Scientist: The target is a bacterial MmcQ/YjbR family DNA-binding protein: MDLETIRDFALSFKESSEGFPFDSDTLVFKVAGKMFLLVSLEYNPIKMSLKHLPEKGLDYREQYSSVEGAYHMNKTHWSSVVLDGSIDWETLRSWIQDSHDLVVSSLPKYKQKELRGDA

The starting binder is a nanobody: EVQLVESGGGLVQPGGSLRLSCAASGFTINSIVMSWVRQAPGKGLEWVSYILVRFGLTNYADSVKGRFTISRDNSKNTLYLQMNSLRAEDTASYYCARGYPESRSPYVWGQGTLVTVSS

Predicted structure:
Amino acid sequence: MDLETIRDFALSFKESSEGFPFDSDTLVFKVAGKMFLLVSLEYNPIKMSLKHLPEKGLDYREQYSSVEGAYHMNKTHWSSVVLDGSIDWETLRSWIQDSHDLVVSSLPKYKQKELRGDA
Amino acid sequence: EVQLVESGGGLVQPGGSLRLSCAASGFTINSIVMSWVRQAPGKGLEWVSYILVRFGLTNYADSVKGRFTISRDNSKNTLYLQMNSLRAEDTASYYCARGYPESRSPYVWGQGTLVTVSS
């Protein structure tokens, strides 16, 4: 698994950014100032945390042993994924997309239209 | 003992170039976020650039994008900042740091090296 691939995809979203708002070991991606993906760089393999609907999180954790509830986040809506190669990139990419879209859906309607290219 | 020693500062004319070095001892930079920050006379600290050393991934403040390049040589445990097209506003003491300045992680930084851009 390649951090550059994850980073490039996360930054491809309109108004996305990266930073270290908590510590120097956690790379955080935001859209319009709200977090949608966190990457814990101190682990090998690295872990990433992403947002999901509650039922999706239960499904991910049931289906994949590499997925668990996020420790310092709301476990109902956030899960951590160990990037050990057990989950393919297309699946991970779709989960990142869903996390981004879920976060965007919580923004004011005018901002949602702007970010989706409808503006 | 963890130490960072900056060098390469000096007096340079506008449009000129300098290369700063940061020699690290007491730790290996390979698995760390390393940064350059600067402080102009009488001003606060300004983040300049960071590198995710393990991954070779970089980022820059808008004020220096396209002019400054952060790099490292893991075999020498050394961080670099190539500064091109220097401007008077780049005049500052430059510090290398272990970590990212606005995170909550402990930081180690050196004594700095002065860059003066003046005709």

Where do they meet?

Colleague: The site centers on the target's F20 to S24 loop. Numbering each chain sequentially, without an antibody scheme, binder V33, Y50, L52 and Y100 surround target F20, while Y50 and N59 hydrogen bond to target E18. The binder's CDR2 also reaches the target's L3, E4 and R7 on a helix, and L41, Y43 and N44 in another loop. All structures and outcomes here are computed predictions about the interface, not measurements.

Scientist: What happens in the first trial, with I to H at position 32 in CDR1 and S to G at position 103 in CDR3?

Colleague: The pair is predicted to be beneficial, and this design becomes the reference, the best so far, on which new substitutions are made and judged. Neither residue at 32 holds a steady contact, and glycine gives up the serine's hydrogen bond to target S24, so the contacts don't explain the gain.

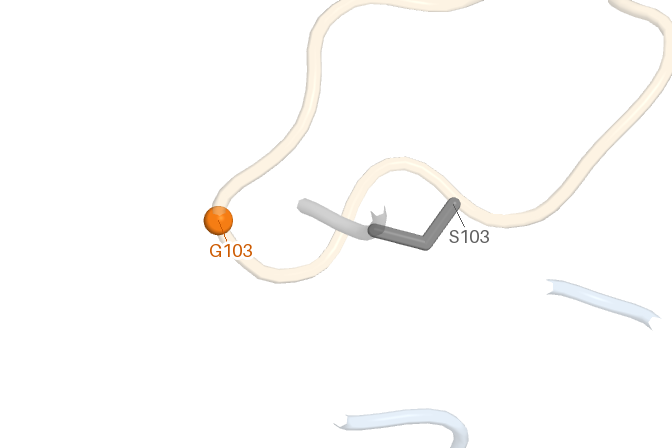
S to G at position 103, with no target residue near enough to draw; close-ups show old side chains in gray, new ones in orange and target residues in blue. Throughout, dashed lines are the polar contacts of just the one model drawn; a bond that most other predictions lack is treated as absent in the text.

Scientist: And Y to Q at position 100, in CDR3?

Colleague: Predicted binding is improved, so glutamine joins the reference. Like tyrosine, it rests against target F20 and hydrogen bonds through its backbone to target S24. Binder E102 now reaches F20 too, perhaps because the slimmer side chain lets CDR3 settle closer.

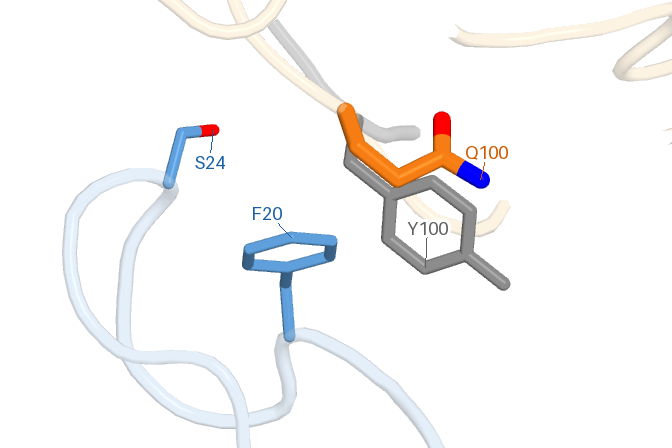
Y to Q at position 100, with target F20 and S24.

Scientist: What about going back, with G to S at position 103?

Colleague: That is predicted to be deleterious, so glycine stays. Where glycine has no lasting contact, serine touches target D23 and bonds to the backbone of S24, and binder S105 also meets D23. Extra contacts need not help; glycine may allow a loop shape that matters more.

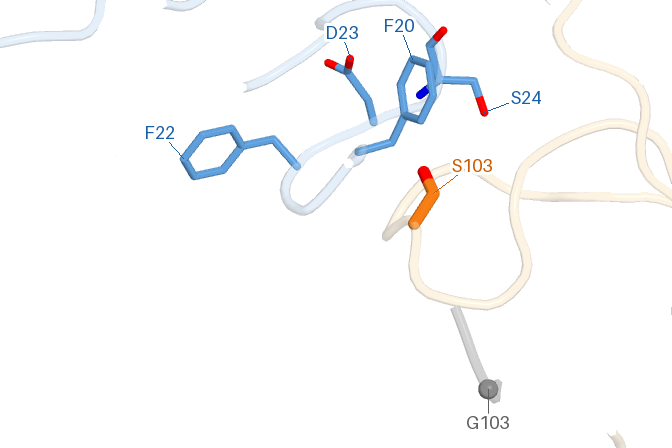
G to S at position 103, with target F20, F22, D23 and S24.

Scientist: How about I to F at position 29 in CDR1, together with E to D at position 102 in CDR3?

Colleague: They are predicted to be very damaging, and neither is kept. The model cannot place this binder with confidence. In the reference, I29 has no steady contact, while E102 lies against target G19 and F20 and bonds to the F20 backbone. Aspartate may be too short for that, or phenylalanine may disturb CDR1; the trial cannot separate them.

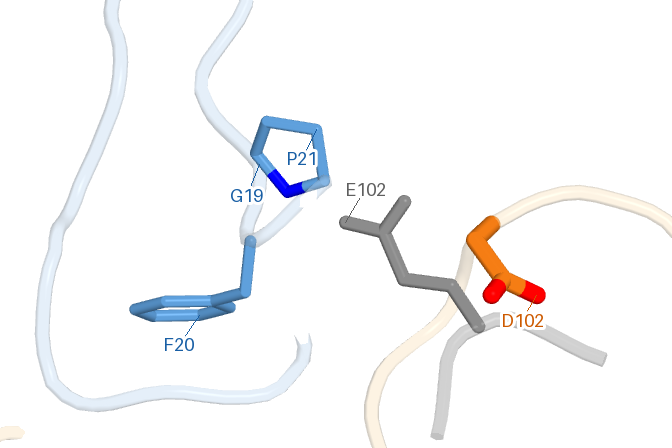
E to D at position 102, with target G19, F20 and P21.

Scientist: What does Q to L at position 100 do?

Colleague: Predicted binding is reduced, and glutamine remains. Leucine preserves the contacts with target F20 and S24, but binder E102 loses both its packing and its hydrogen bond at F20. The polar glutamine may support the neighboring loop better than a branched hydrocarbon does.

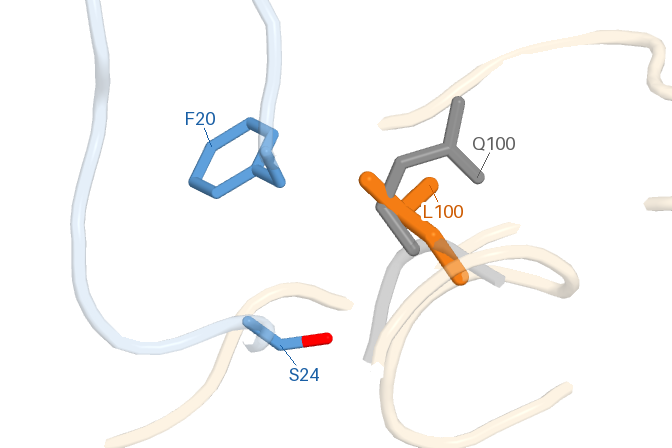
Q to L at position 100, with target F20 and S24.

Scientist: In CDR2, what about R to M at position 54?

Colleague: That design is much less likely to bind, by the model, and is dropped. Arginine hydrogen bonds to the target backbone at L41 and Y43, and both touches and bonds to N44. Methionine is long but cannot donate those bonds, which may be why no reliable binding arrangement emerges.

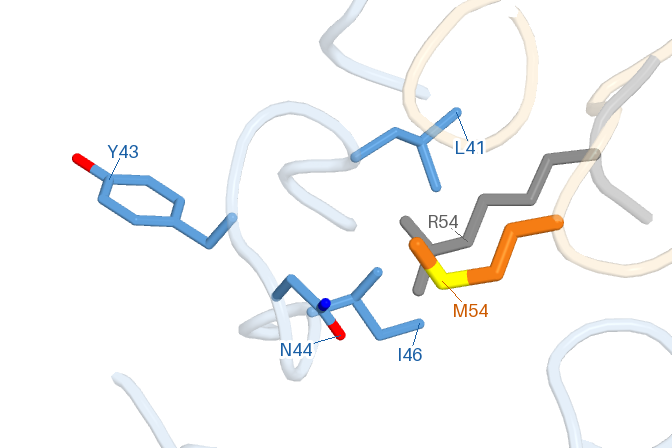
R to M at position 54, with target L41, Y43, N44 and I46.

Scientist: And E to V at position 102?

Colleague: It is predicted to be deleterious, so glutamate stays. Valine loses the hold on target G19 and F20. Other contacts shift: binder H32 and V33 gain hydrogen bonds to target S24, and Q100 trades its S24 bond for one to the F20 backbone. These apparently do not make up for glutamate's reach and polar tip.

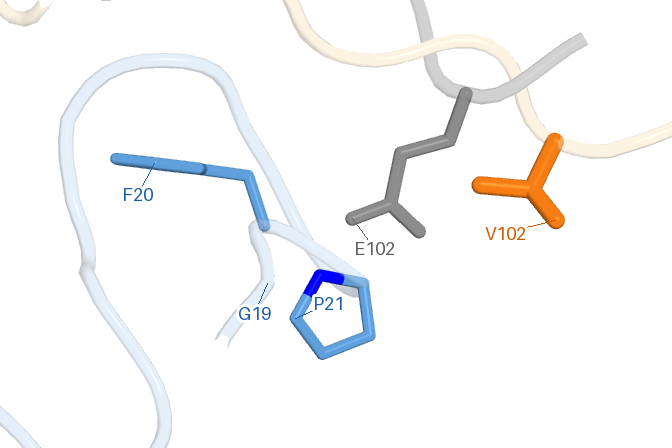
E to V at position 102, with target G19, F20 and P21.

Scientist: Next door in CDR3, how does P to L at position 101 fare?

Colleague: It is predicted to be advantageous and enters the reference. Proline makes no consistent contact, whereas leucine lies against target F22 and D23. Binder E102 also gains a backbone-to-backbone hydrogen bond with F20 and a contact with P21. Leucine plausibly supplies a nonpolar surface while freeing the backbone from proline's ring.

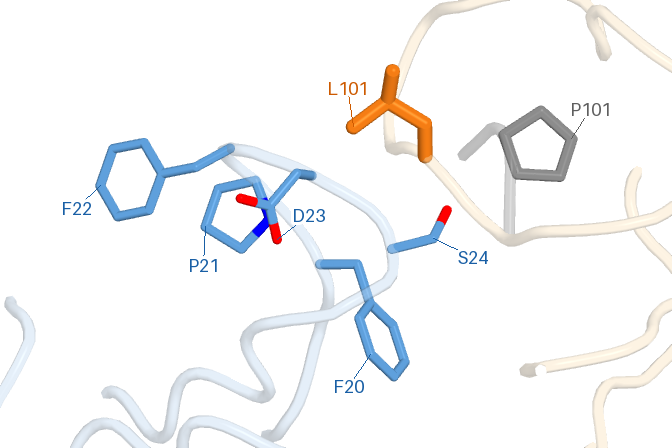
P to L at position 101, with the target loop from F20 to S24.

Scientist: What about Y to G at position 50, in CDR2?

Colleague: Predicted binding is sharply reduced, and the reference stands. Tyrosine does two jobs, hydrogen bonding to target E18 and leaning on F20. Glycine has no side chain for either, and the binder's placement becomes uncertain.

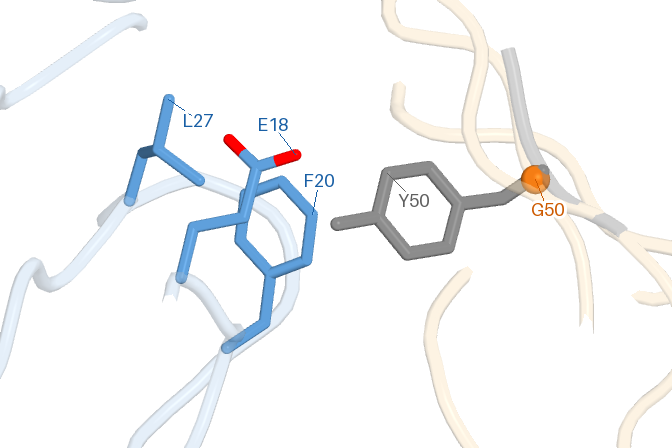
Y to G at position 50, with target E18, F20 and L27.

Scientist: And Y to L at position 50?

Colleague: This too is predicted to be very damaging, so tyrosine stays. Again there is no dependable complex. Hydrophobic bulk alone seems insufficient, since leucine lacks both the aromatic ring for target F20 and the hydroxyl for E18.

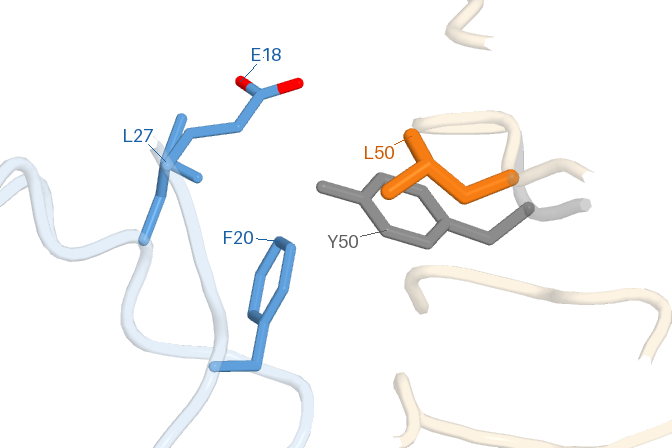
Y to L at position 50, with target E18, F20 and L27.

Scientist: What if Q to G at position 100 comes with L to P at position 101?

Colleague: The combination is predicted to be strongly deleterious and is discarded. Glycine only grazes target F20 and S24, proline meets F20 instead of F22 and D23, and binder E102 loses its packing and hydrogen bonds at F20. An earlier reference holds E102 against F20 despite having proline, so glycine probably shares the blame.

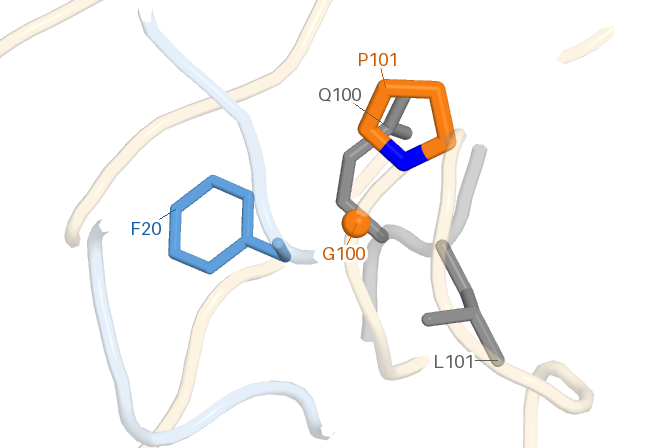
Q to G at position 100 and L to P at position 101, with target F20.

Scientist: In CDR1, what does V to F at position 33 do?

Colleague: It makes the design far less likely to bind, by the model, and valine is retained. Valine sits against target F20 alongside several other binder residues. A phenyl ring may overcrowd that space, though the predicted complex is too uncertain to show how.

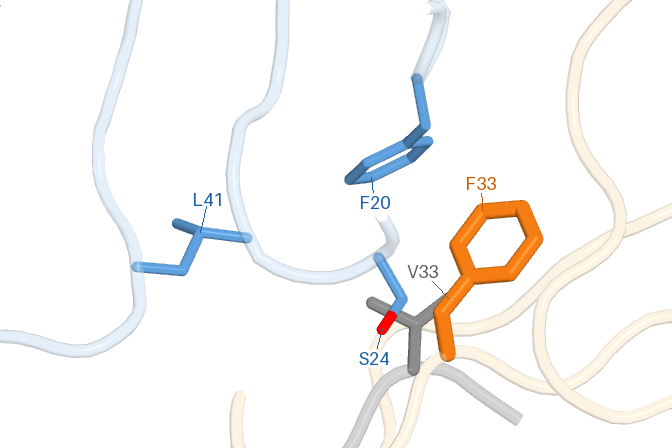
V to F at position 33, with target F20, S24 and L41.

Scientist: How about R to V at position 54?

Colleague: Predicted binding is greatly reduced, so arginine remains. Short, nonpolar valine cannot replace its bonds to the backbone of target L41 and Y43, and the model finds no convincing fit. Together with methionine, this suggests that arginine's hydrogen-bonding end matters.

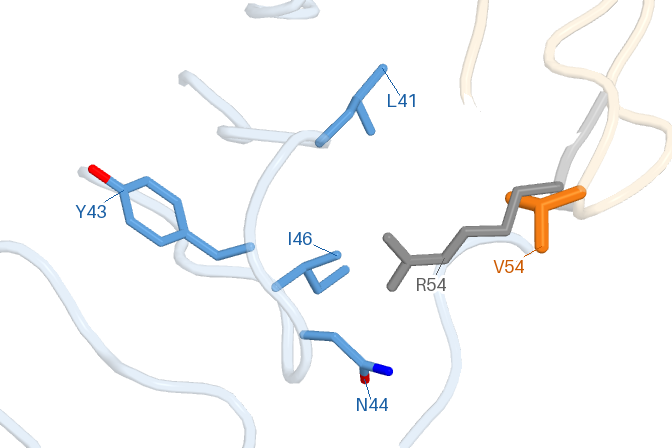
R to V at position 54, with target L41, Y43, N44 and I46.

Scientist: And L to S at position 57, also in CDR2?

Colleague: It is predicted to be damaging and is not carried forward. Leucine covers L3, E4 and R7 on the target helix. Serine still touches R7 and gains a hydrogen bond to E4, but leaves L3. That bond, competing with water, is probably worth less than the lost packing.

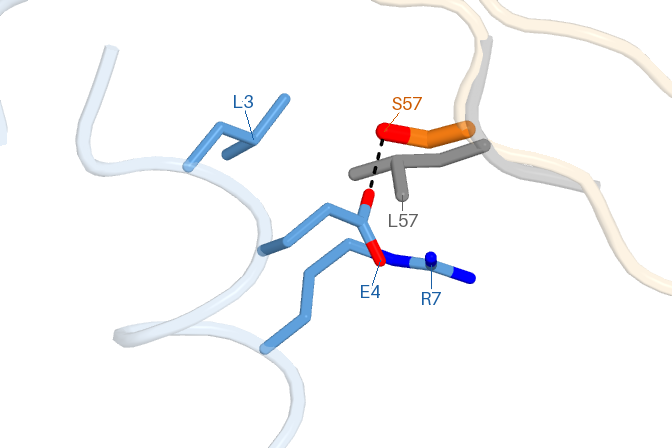
L to S at position 57, with target L3, E4 and R7.

Scientist: What happens with Y to P at position 50 plus L to S at position 52?

Colleague: By the model, this design is far less likely to bind, and the reference is unchanged. No trustworthy placement emerges. The substitutions remove two CDR2 side chains that flank target F20, one also reaching E18 and the other L41. Since other replacements of Y50 are very damaging alone, the cost of serine is unknown.

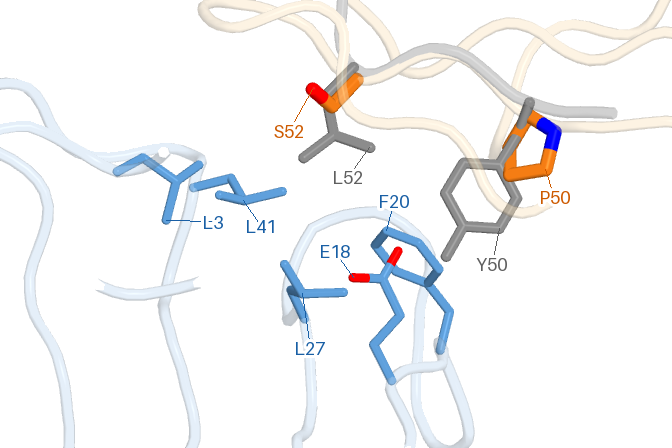
Y to P at position 50 and L to S at position 52, with target L3, E18, F20, L27 and L41.

Scientist: What about V to Q at position 33?

Colleague: It is predicted to be highly deleterious and is set aside. Glutamine merely brushes target F20, where valine packs. Binder Q100 also loses its bond to S24, and E102 loses its G19 contact and a bond to the F20 backbone. A longer, polar side chain here seems to unsettle CDR3.

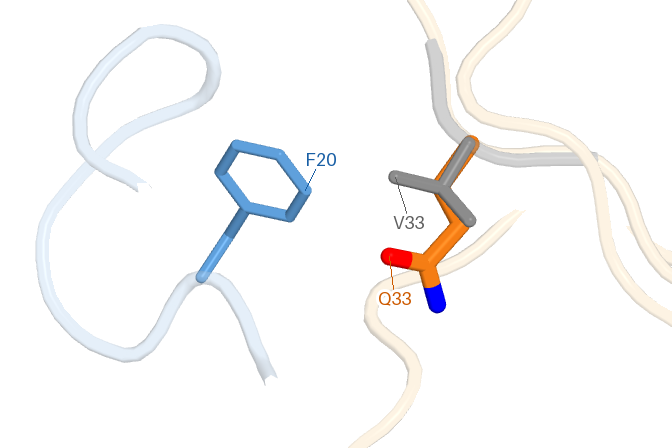
V to Q at position 33, with target F20.

Scientist: And V to L at position 33?

Colleague: Predicted binding is reduced, though less than with phenylalanine or glutamine, so valine stays. Leucine maintains contact with target F20, but binder E102 loses its G19 contact and its backbone-to-backbone bond with F20. Even one extra carbon may be enough to nudge CDR3.

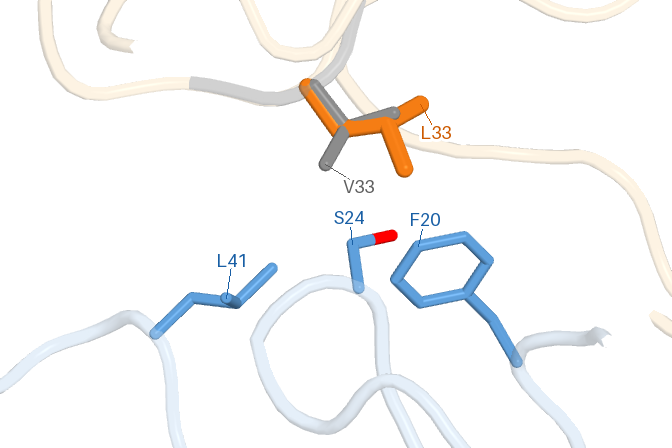
V to L at position 33, with target F20, S24 and L41.

Scientist: What does G to A at position 99, in CDR3, do?

Colleague: It is predicted to be severely damaging, and glycine is kept. Alanine presses against target S24, which glycine hardly reaches, but binder Q100 loses its contacts with F20 and S24, and E102 leaves G19. The added methyl group may wedge the two loops apart.

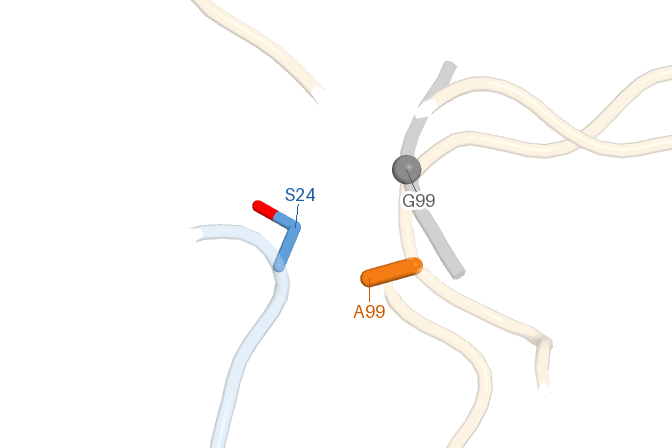
G to A at position 99, with target S24.

Scientist: Which design comes out best overall?

Colleague: The one carrying I to H at position 32, Y to Q at position 100, P to L at position 101 and S to G at position 103. Its predicted binding is much improved over the start, and its interface is modelled with confidence.

Its sequence is: EVQLVESGGGLVQPGGSLRLSCAASGFTINSHVMSWVRQAPGKGLEWVSYILVRFGLTNYADSVKGRFTISRDNSKNTLYLQMNSLRAEDTASYYCARGQLEGRSPYVWGQGTLVTVSS

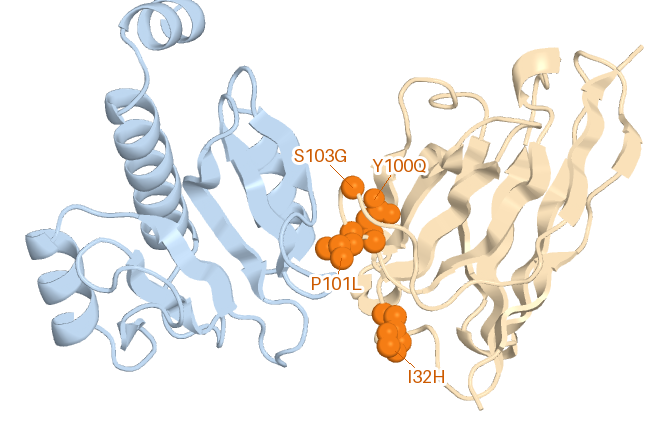
The whole final complex, with the target in pale blue, the binder in pale orange and side chains that differ from the start as orange spheres.

Scientist: So what does this target want from a binder?

Colleague: The predictions favor a close fit around target F20, with a small, nonpolar valine at binder position 33 and a tyrosine at 50 that also bonds to target E18. They favor arginine at 54 for the backbone of target L41 and Y43, and hydrophobic leucine at 57 against the helix. Binder L52, F55, T58 and N59 add packing and hydrogen bonds, though none is varied alone.

In CDR3, they favor a loop that follows the target from G19 to S24: glycine at 99 and 103, polar glutamine at 100, leucine at 101 against target F22 and D23, and glutamate at 102 reaching the F20 backbone. They argue against extra bulk at 33 or 99, stripping the hydrogen-bonding groups from 50, 54 or 102, and accepting a new contact at the expense of the packing around it.